# Designing a minibinder against a bacterial acyl dehydratase

The binder covers a mixed surface on an acyl dehydratase from Pseudomonadota: the exposed edge of a β-strand, neighbouring helices rich in hydrophobic side chains, and an acidic loop. All structures here are computed, and the effect of each swap on binding is judged by a model, not measured.

Target sequence: MGSVNSVCAFATVSLVVDAASIQAYAELTDDFNPIHIDPVFAATTPMGGVIAHGTMSICLIWQMLQKNLGADVFKSPALDVRFLKPVREGELLTAGGSPNASAPGLFDVWVRGTDGSERIVGTLWLPANAPAALIQGADK

Starting binder, 70 residues: SEAEFVEDLFAEVQKDLGVNIKMRMNDDSFYLEIDSESSKKLRRSEKKKSPVSKAIKAFLKLLGLFPLLL

Co-folded model of the target and the binder:
């Protein structure tokens, strides 16, 4: 299947989700649910092992958006995403996205794991009154 | 929990910056909307820089990057 690659595809941002990064996030958020930090406990859950906090992946999306669109992305964003799969300890997460041709100011966003399958999919909407560079999503 | 932490932090950001924030999170979805264009515009014509505001802007700018910065 051929796909028409958008010349406006975002530069990606990646994070190795290792035990140290999960521990640091737990300390920051004060979320020490043992499914994130205790391998013995996590092995007993339906997940079968340690998983990262879901919002670590949301953080990576915002890092990617800021890298590509600048700090003004925080002025009037609407981010709407779905968690499709848990993120396991040791995964390389990659966040990316592209402008969506359906509307100005609409962007597709995603987070993919080590195997390339999506952990998160969704959209970012910026209103029409955002700076033109933000709406275009590409170099100007 | 991370939801409680995020809600508390967004309440601080909303109060400090004078913007409206709508956030909803559950097991399978996350939604965040920030509306700075409909908030009090006359506050933007004044200085808005402060040490606390800078830290909150860093969080808003990076949303959830704080574990990676610490």
């Amino acid at each position: 299947m051929g796909s028409v690659n958008s010349v406006c595809a975002f530069a990606t941002v990646s994070l190795v989700v290792d035990a140290a990064s999960i521990q640091a996030y737990a300390e920051l958020t004060d979320d020490f649910n043992p499914i994130h930090i205790d391998p013995v406990f996590a092995a007993t859950t339906p997940m079968g092992g340690v998983i990262a906090h879901g919002t670590m992946s949301i953080c990576l999306i915002w890092q990617m958006l800021q890298k590509n669109l600048g700090a003004d992305v925080f002025k009037s964003p609407a981010l709407d995403v779905r968690f499709l799969k848990p993120v396991r300890e040791g995964e390389l997460l990659t966040a990316g996205g592209s402008p969506n041709a359906s509307a100005p100011g609409l962007f597709d966003v995603w987070v993919r794991g080590t195997d390339g399958s999506e952990r998160i999919v969704g959209t970012l909407w910026l209103p029409a009154n955002a700076p033109a560079a933000l709406i275009q999503g590409a170099d100007k | 929990s991370e939801a409680e932490f995020v809600e508390d932090l967004f309440a601080e950001v909303q109060k400090d910056l004078g913007v409206n924030i709508k956030m909803r999170m559950n097991d399978d979805s996350f939604y965040l909307e920030i509306d700075s264009e409909s908030s009090k515009k006359l506050r933007r014509s004044e200085k808005k820089k402060s040490p606390v505001s800078k830290a909150i802007k860093a969080f808003l700018k990076l949303l959830g990057l704080f574990p990676l910065l610490l």

At the outset, the binder's second strand and flanking loops form backbone hydrogen bonds with target Pro77, Leu79, Val81 and Phe83. In its first helix, Glu2 hydrogen-bonds to target Gly54 and Thr55, while in its third, Leu63 rests against target Trp62. Swaps always refer to the binder, and each candidate is built on and compared with the best so far, called the working design.

Candidate 1. With p.Tyr31Thr + p.Leu65Tyr, the modelled interface deteriorates. Binder Tyr31, on the second strand, lies against target Asp80, whereas loop residue Leu65 has no regular partner. Threonine may be too short to replace the ring, but the model cannot place this variant reliably, so the new contacts are unknown and either swap could be responsible.

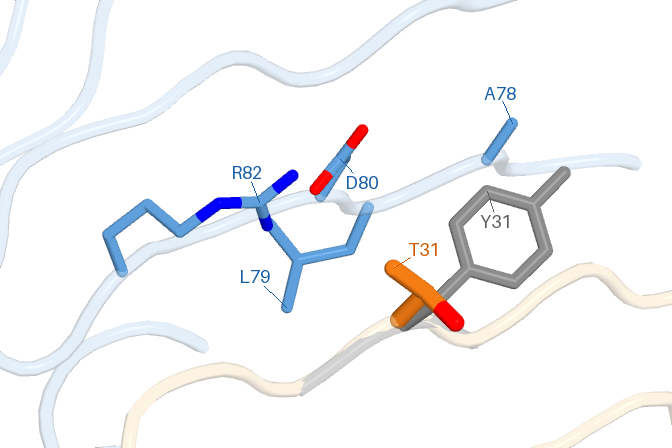
The p.Tyr31Thr swap near target Ala78, Leu79, Asp80 and Arg82, with the old side chain gray, the new one orange and target residues blue. Each close-up shows one of several predicted models, with close polar atoms joined by dashes; the discussion ignores those that don't recur across predictions.

Candidate 2. The pair p.Asp35Asn + p.Leu65Met is predicted to be neutral. Binder loop position 35 stays at the fringe of target Lys75, with or without its charge. The flexible Met65 reaches target Phe74, while binder Ser36 loses a hydrogen bond to target Ser76. Gain and loss may cancel, and the starting sequence remains the working design.

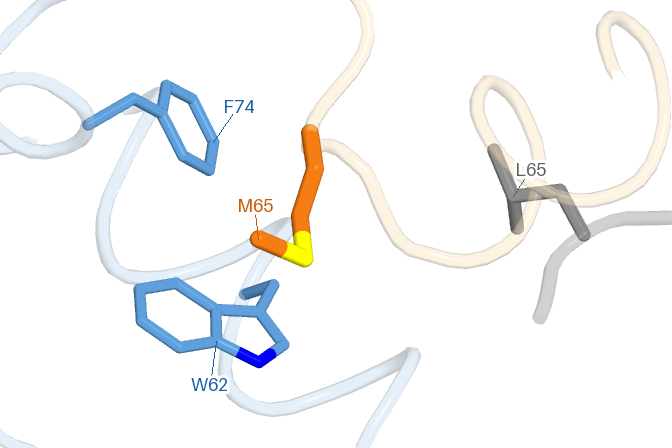
The p.Leu65Met swap with target Trp62 and Phe74, the old binder overlaid on the new pose.

Candidate 3. For p.Asp27Ile + p.Tyr31Trp, the predicted effect is strongly negative. Binder Asp27 is a loop residue that only grazes target Phe83, and Tyr31 again gives up its place by target Asp80. No dependable binding geometry emerges. Both a smaller and a larger replacement have now accompanied a setback, which hints that tyrosine fits well, though neither was tested alone.

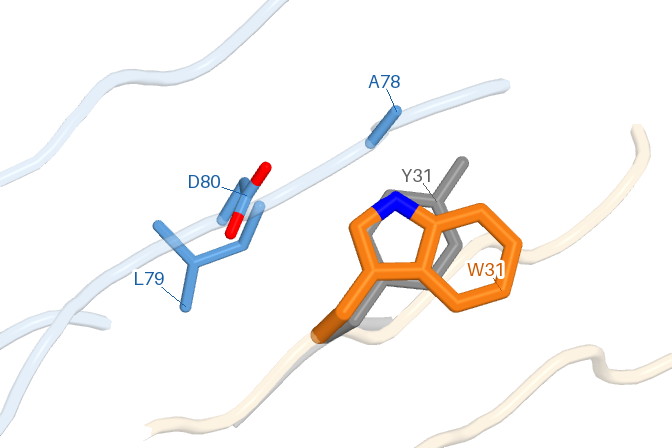
The p.Tyr31Trp swap beside target Ala78, Leu79 and Asp80.

Candidate 4. The variant p.Leu60Val + p.Leu63Lys is a poorer predicted binder. Both positions are in the binder's third helix, where Leu60 has no lasting target contact and Leu63 meets target Trp62. Putting a charge into that hydrophobic contact is a plausible cost, but the variant's placement is too uncertain to confirm it.

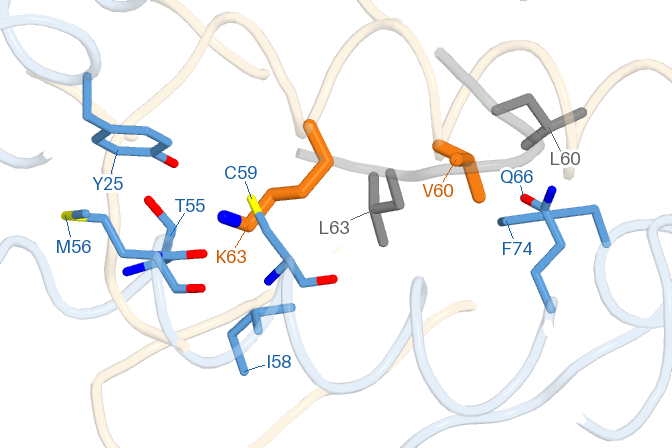
The p.Leu63Lys and p.Leu60Val swaps near target Ile58, Cys59, Gln66 and Phe74, the variant overlaid on the earlier design's pose.

Candidate 5. With p.Phe5Lys + p.Leu62Ile, the modelled interface improves. In the binder's first helix, Phe5 leaned on target Thr29; Lys5 instead hydrogen-bonds to the backbone of target Asp30 and lies against Asp31, an acidic setting that should suit a positive side chain. In the third helix, Leu62 only skimmed target Cys59 and Gln63, whereas Ile62 settles against Thr55. Binder Ser39 also engages target Phe74 and Lys75, although Ser36 loses its bond to target Ser76. The credit cannot be divided, and both swaps enter the working design.

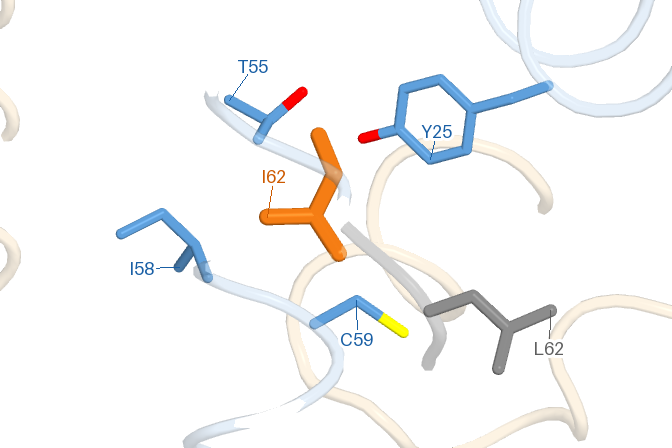
The p.Leu62Ile swap among target Tyr25, Thr55, Ile58 and Cys59, the old binder overlaid on the new pose.

Candidate 6. The combination p.Glu2Val + p.Ser39Thr is predicted to be highly deleterious. Binder Glu2 lay along target His53 and hydrogen-bonded to the backbone of Gly54 and Thr55 and to the Thr55 side chain. A carboxylate suits such a cluster of donors at the start of a helix; valine offers no substitute and merely touches target Asp31. In the binder's second helix, Thr39 loses serine's hold on target Phe74 and Lys75. The binder shifts position, probably reflecting the loss of these polar attachments.

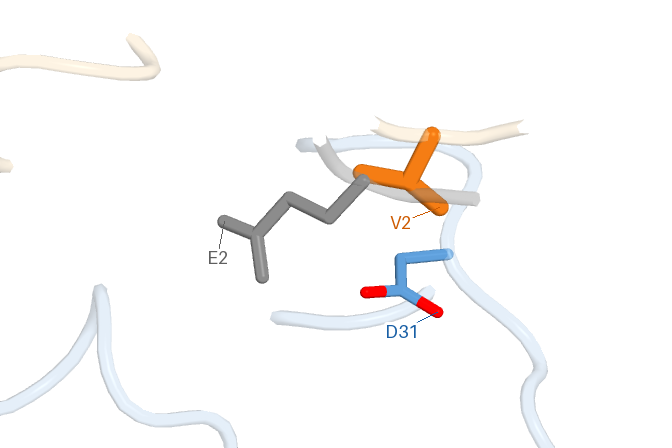
The p.Glu2Val swap beside target Asp31, the old binder overlaid on the new pose.

Candidate 7. After p.Val6Thr + p.Asp35Leu, the modelled interface deteriorates sharply. Binder position 6, in the first helix, only brushes target Thr55 before and after. Leu35 loses aspartate's faint contact with target Lys75 and Ser76, and binder Ser39 lets go of target Phe74 and Lys75. Since asparagine was tolerated at 35, that loop may prefer a small polar residue, but the contacts do not explain so large a drop.

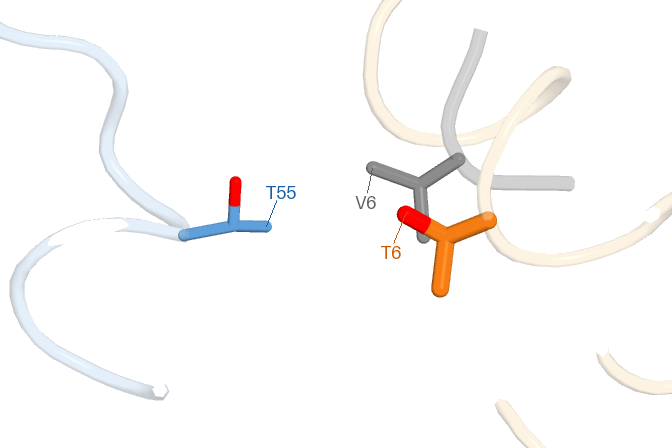
The p.Val6Thr swap next to target Thr55.

Candidate 8. For p.Leu9Ile + p.Ser36Glu, the predicted effect is strongly positive. In the binder's first helix, Ile9 reaches target Thr29, where leucine had no consistent contact. Glu36, in the second helix, stays as peripheral to target Lys75 and Ser76 as serine was, though its charge might attract the lysine from a distance. Elsewhere, binder Lys5 now lies against target Asp30, Lys61 meets target Tyr25, and Ile62 forms a backbone hydrogen bond with target Cys59. This suggests that the binder seats better overall, and both swaps are carried forward.

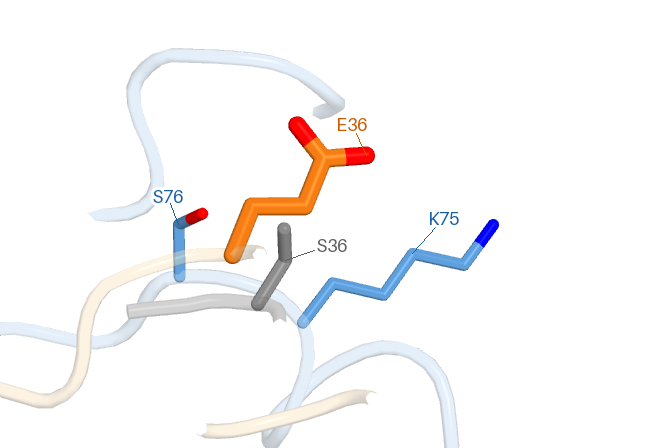
The p.Ser36Glu swap near target Lys75 and Ser76.

Candidate 9. The design carrying p.Asp27Pro + p.Ala58Tyr is a poorer predicted binder. Binder loop position 27 remains marginal to target Phe83. In the third helix, Ala58 fitted against target Leu28 and Thr29; the much larger tyrosine contacts Tyr25 and Thr29 and hydrogen-bonds to Thr55. However, binder Ile9, Lys54 and Lys61 lose their respective contacts with target Thr29, Leu28 and Tyr25. The ring may gain its interactions by crowding out its neighbours.

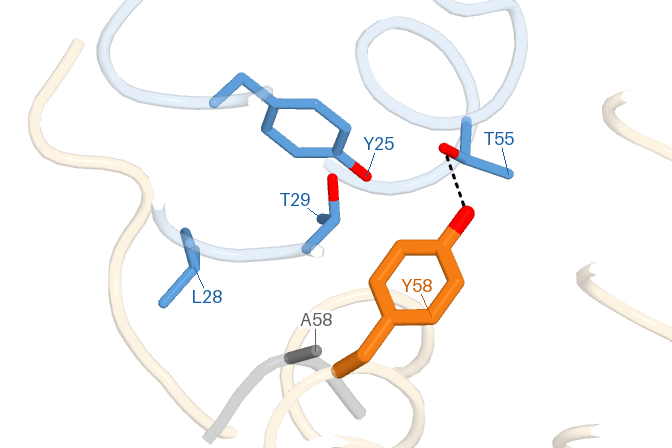
The p.Ala58Tyr swap among target Tyr25, Leu28, Thr29 and Thr55.

Candidate 10. The predicted effect of p.Ala58Ser + p.Ile62Trp is negative. Binder Ser58 hydrogen-bonds to the backbone of target Leu28 but no longer rests on Thr29. The new tryptophan gives up isoleucine's contact with target Thr55, spreading over target Tyr25, Ile58, Cys59 and Trp62 and hydrogen-bonding to Tyr25. Meanwhile, binder Ser39 detaches from target Lys75, and binder Lys54 loses a hydrogen bond to target Glu27. Here too, extra bulk may disturb the wider fit.

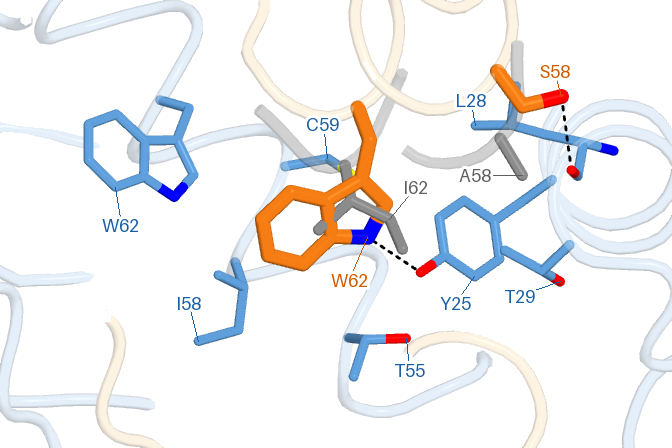
The p.Ile62Trp and p.Ala58Ser swaps with target Tyr25, Leu28, Thr29, Thr55, Ile58, Cys59 and Trp62.

Candidate 11. With p.Ser29Met + p.Leu32Phe, the modelled interface is essentially unchanged. Both lie on the binder's second strand. Met29 leans on target Arg82, which serine only skirted, and Phe32 keeps leucine's contact with target Trp62 and its backbone bond to Leu79. Strand pairing uses main-chain atoms, which may explain the tolerance. Neither swap is kept.

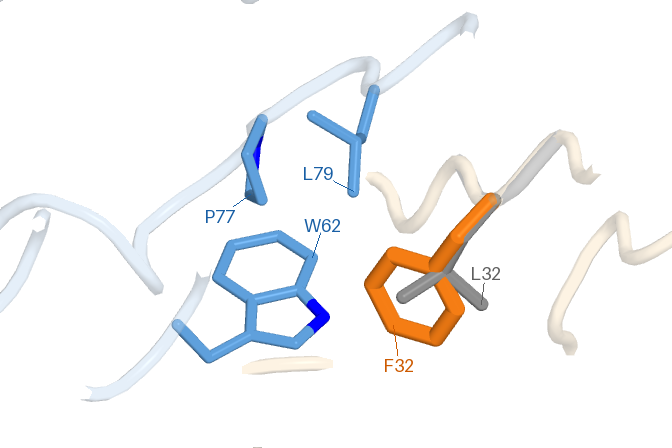
The p.Leu32Phe swap beside target Trp62, Pro77 and Leu79.

Candidate 12. Introducing p.Ala58Gly + p.Leu70Ile makes a much poorer predicted binder. Without a methyl group, binder position 58 leaves target Thr29 and scarcely reaches Leu28, while the terminal residue 70 loses a faint contact with target Ala24. Binder Lys54 and Lys61 also lose contacts with that target helix. Glycine both removes packing and tends to weaken helices, making it the likelier cause. Alongside the tyrosine and serine variants, this suggests a snug, nonpolar site suited to alanine.

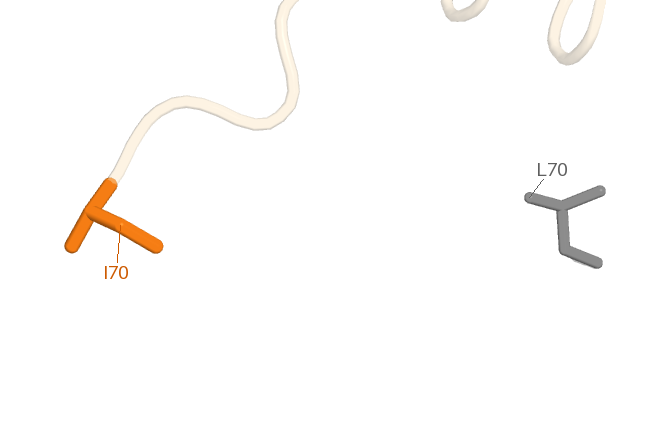
The p.Leu70Ile swap, with the old binder overlaid on the new pose and no target residue near enough to draw.

Candidate 13. The pair p.Lys5His + p.Lys61Val is predicted to be beneficial. Binder His5 gives up lysine's salt bridge to target Asp30, yet stays against Asp30 and Asp31 and hydrogen-bonds to the backbone of both Thr29 and Asp30. Hydrogen bonding may therefore matter more here than a full charge. In the third helix, Val61 keeps lysine's contacts with target Tyr25 and Leu28 and trades Cys59 for Thr29, placing a compact nonpolar group on a largely nonpolar patch. Although binder Ile9 and Lys54 lose contacts, both swaps join the working design.

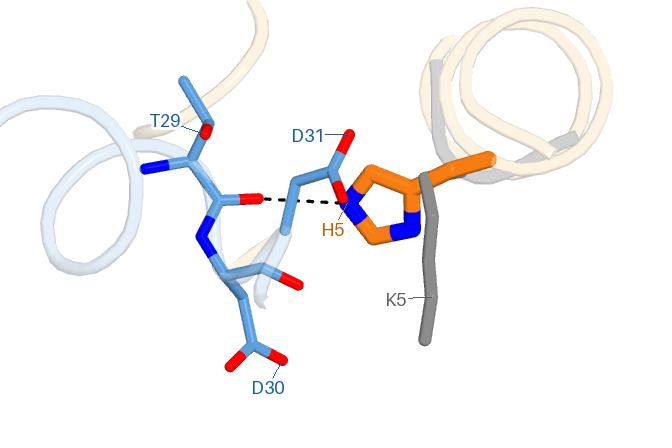
The p.Lys5His swap beside target Thr29, Asp30 and Asp31.

Candidate 14. For p.Phe59Leu + p.Leu68Ile, the predicted effect is negligible. Binder position 59, in the third helix, has no persistent target partner in either form. In the tail, Ile68 rests on target Tyr25 and Leu28, where leucine only grazed Leu28. Binder Glu36 takes over from Ser39 against target Lys75. These exchanges bring no net benefit and are set aside.

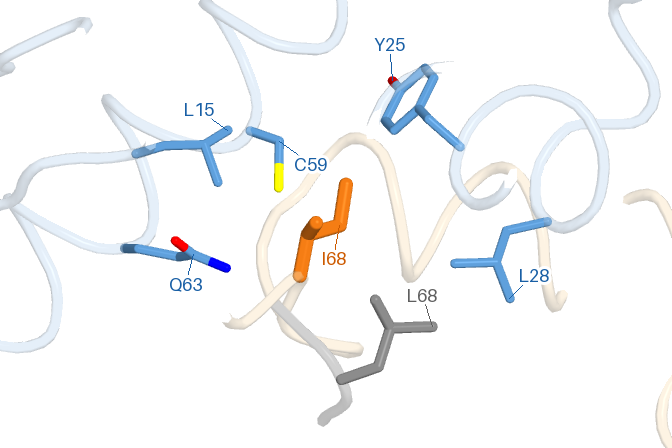
The p.Leu68Ile swap near target Tyr25, Leu28, Cys59 and Gln63, the old binder overlaid on the new pose.

Candidate 15. The swaps p.Asp28Glu + p.Leu68Ile leave the modelled interface about level. Binder loop position 28 bonds to target Phe83 through its backbone, which the longer acid preserves. Ile68 again lies more closely against target Leu28 without an evident reward, so the working design stands.

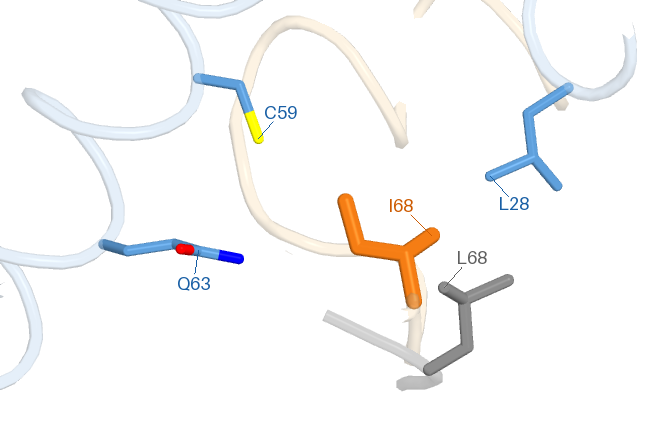
The p.Leu68Ile swap near target Leu28, Cys59 and Gln63.

Candidate 16. With p.Asn26Ile + p.Leu63Phe, the modelled interface deteriorates. On the binder's first strand, Ile26 loses asparagine's slight contact with target Phe83. Binder Leu63 touched target Trp62 and Phe74 and made a backbone hydrogen bond to Gln66; phenylalanine retains only the Trp62 contact. Binder Ile34 also stops resting on target Pro77. Taken with the lysine variant, this suggests that position 63 depends on leucine's shape as well as its hydrophobicity.

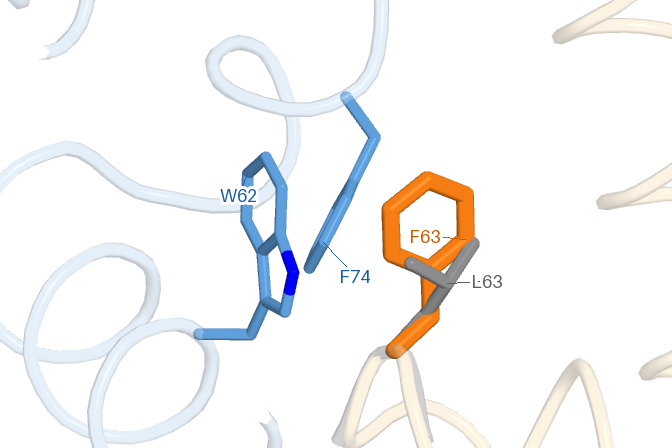
The p.Leu63Phe swap with target Trp62 and Phe74.

Candidate 17. The combination p.Asp28Glu + p.Lys57Leu is predicted to be neutral. Binder Glu28 again keeps the backbone bond to target Phe83. Position 57, in the third helix, hardly reaches target Leu28 as either lysine or leucine, so the added hydrophobicity probably has little to work on. Neither swap is adopted.

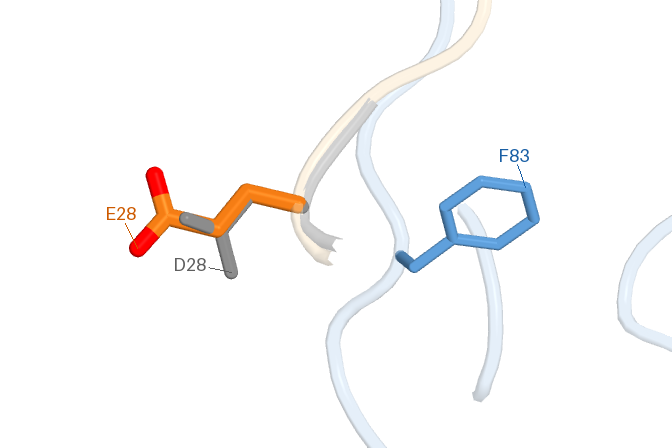
The p.Asp28Glu swap next to target Phe83.

The best design overall is candidate 13, which differs from the start by p.Phe5His + p.Leu9Ile + p.Ser36Glu + p.Lys61Val + p.Leu62Ile. It is a far better predicted binder, and its interface is modelled with confidence.

Final sequence: SEAEHVEDIFAEVQKDLGVNIKMRMNDDSFYLEIDEESSKKLRRSEKKKSPVSKAIKAFLVILGLFPLLL

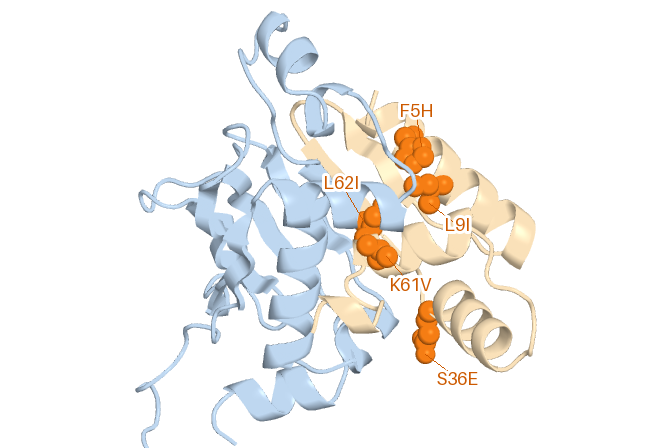
The final complex, with the target pale blue, the binder pale orange and side chains that differ from the start shown as orange spheres.

What does this target want from a binder? Swaps were always paired, so preferences at single positions are inferences. The predictions favor an extended segment, binder positions 28 to 34, pairing with the target backbone from Pro77 to Phe83. Along it, Phe30 covers target Ile58, Leu79 and Phe83, Tyr31 lies by target Asp80, and leucine or phenylalanine at 32 meets target Trp62. They favor hydrogen-bonding side chains in the first helix: glutamate at 2 for target Gly54 and Thr55, and histidine or lysine at 5 for the acidic loop.

On the target's helices, the predictions favor modest nonpolar side chains: binder Ala58 against target Thr29, Val61 against Tyr25, Leu28 and Thr29, Ile62 against Thr55, and Leu63 against Trp62 and Phe74. Ile9 and Glu36 are worth keeping together, although their role is unclear, as are Ser39 and a small polar residue at 35 near target Lys75. The modelled results argue against removing the carboxylate at 2, replacing Tyr31 or Ala58, putting large rings at 62 or 63, or adding a charge at 63. Extra contacts at the binder's margins, such as positions 29 and 68, bring no predicted gain.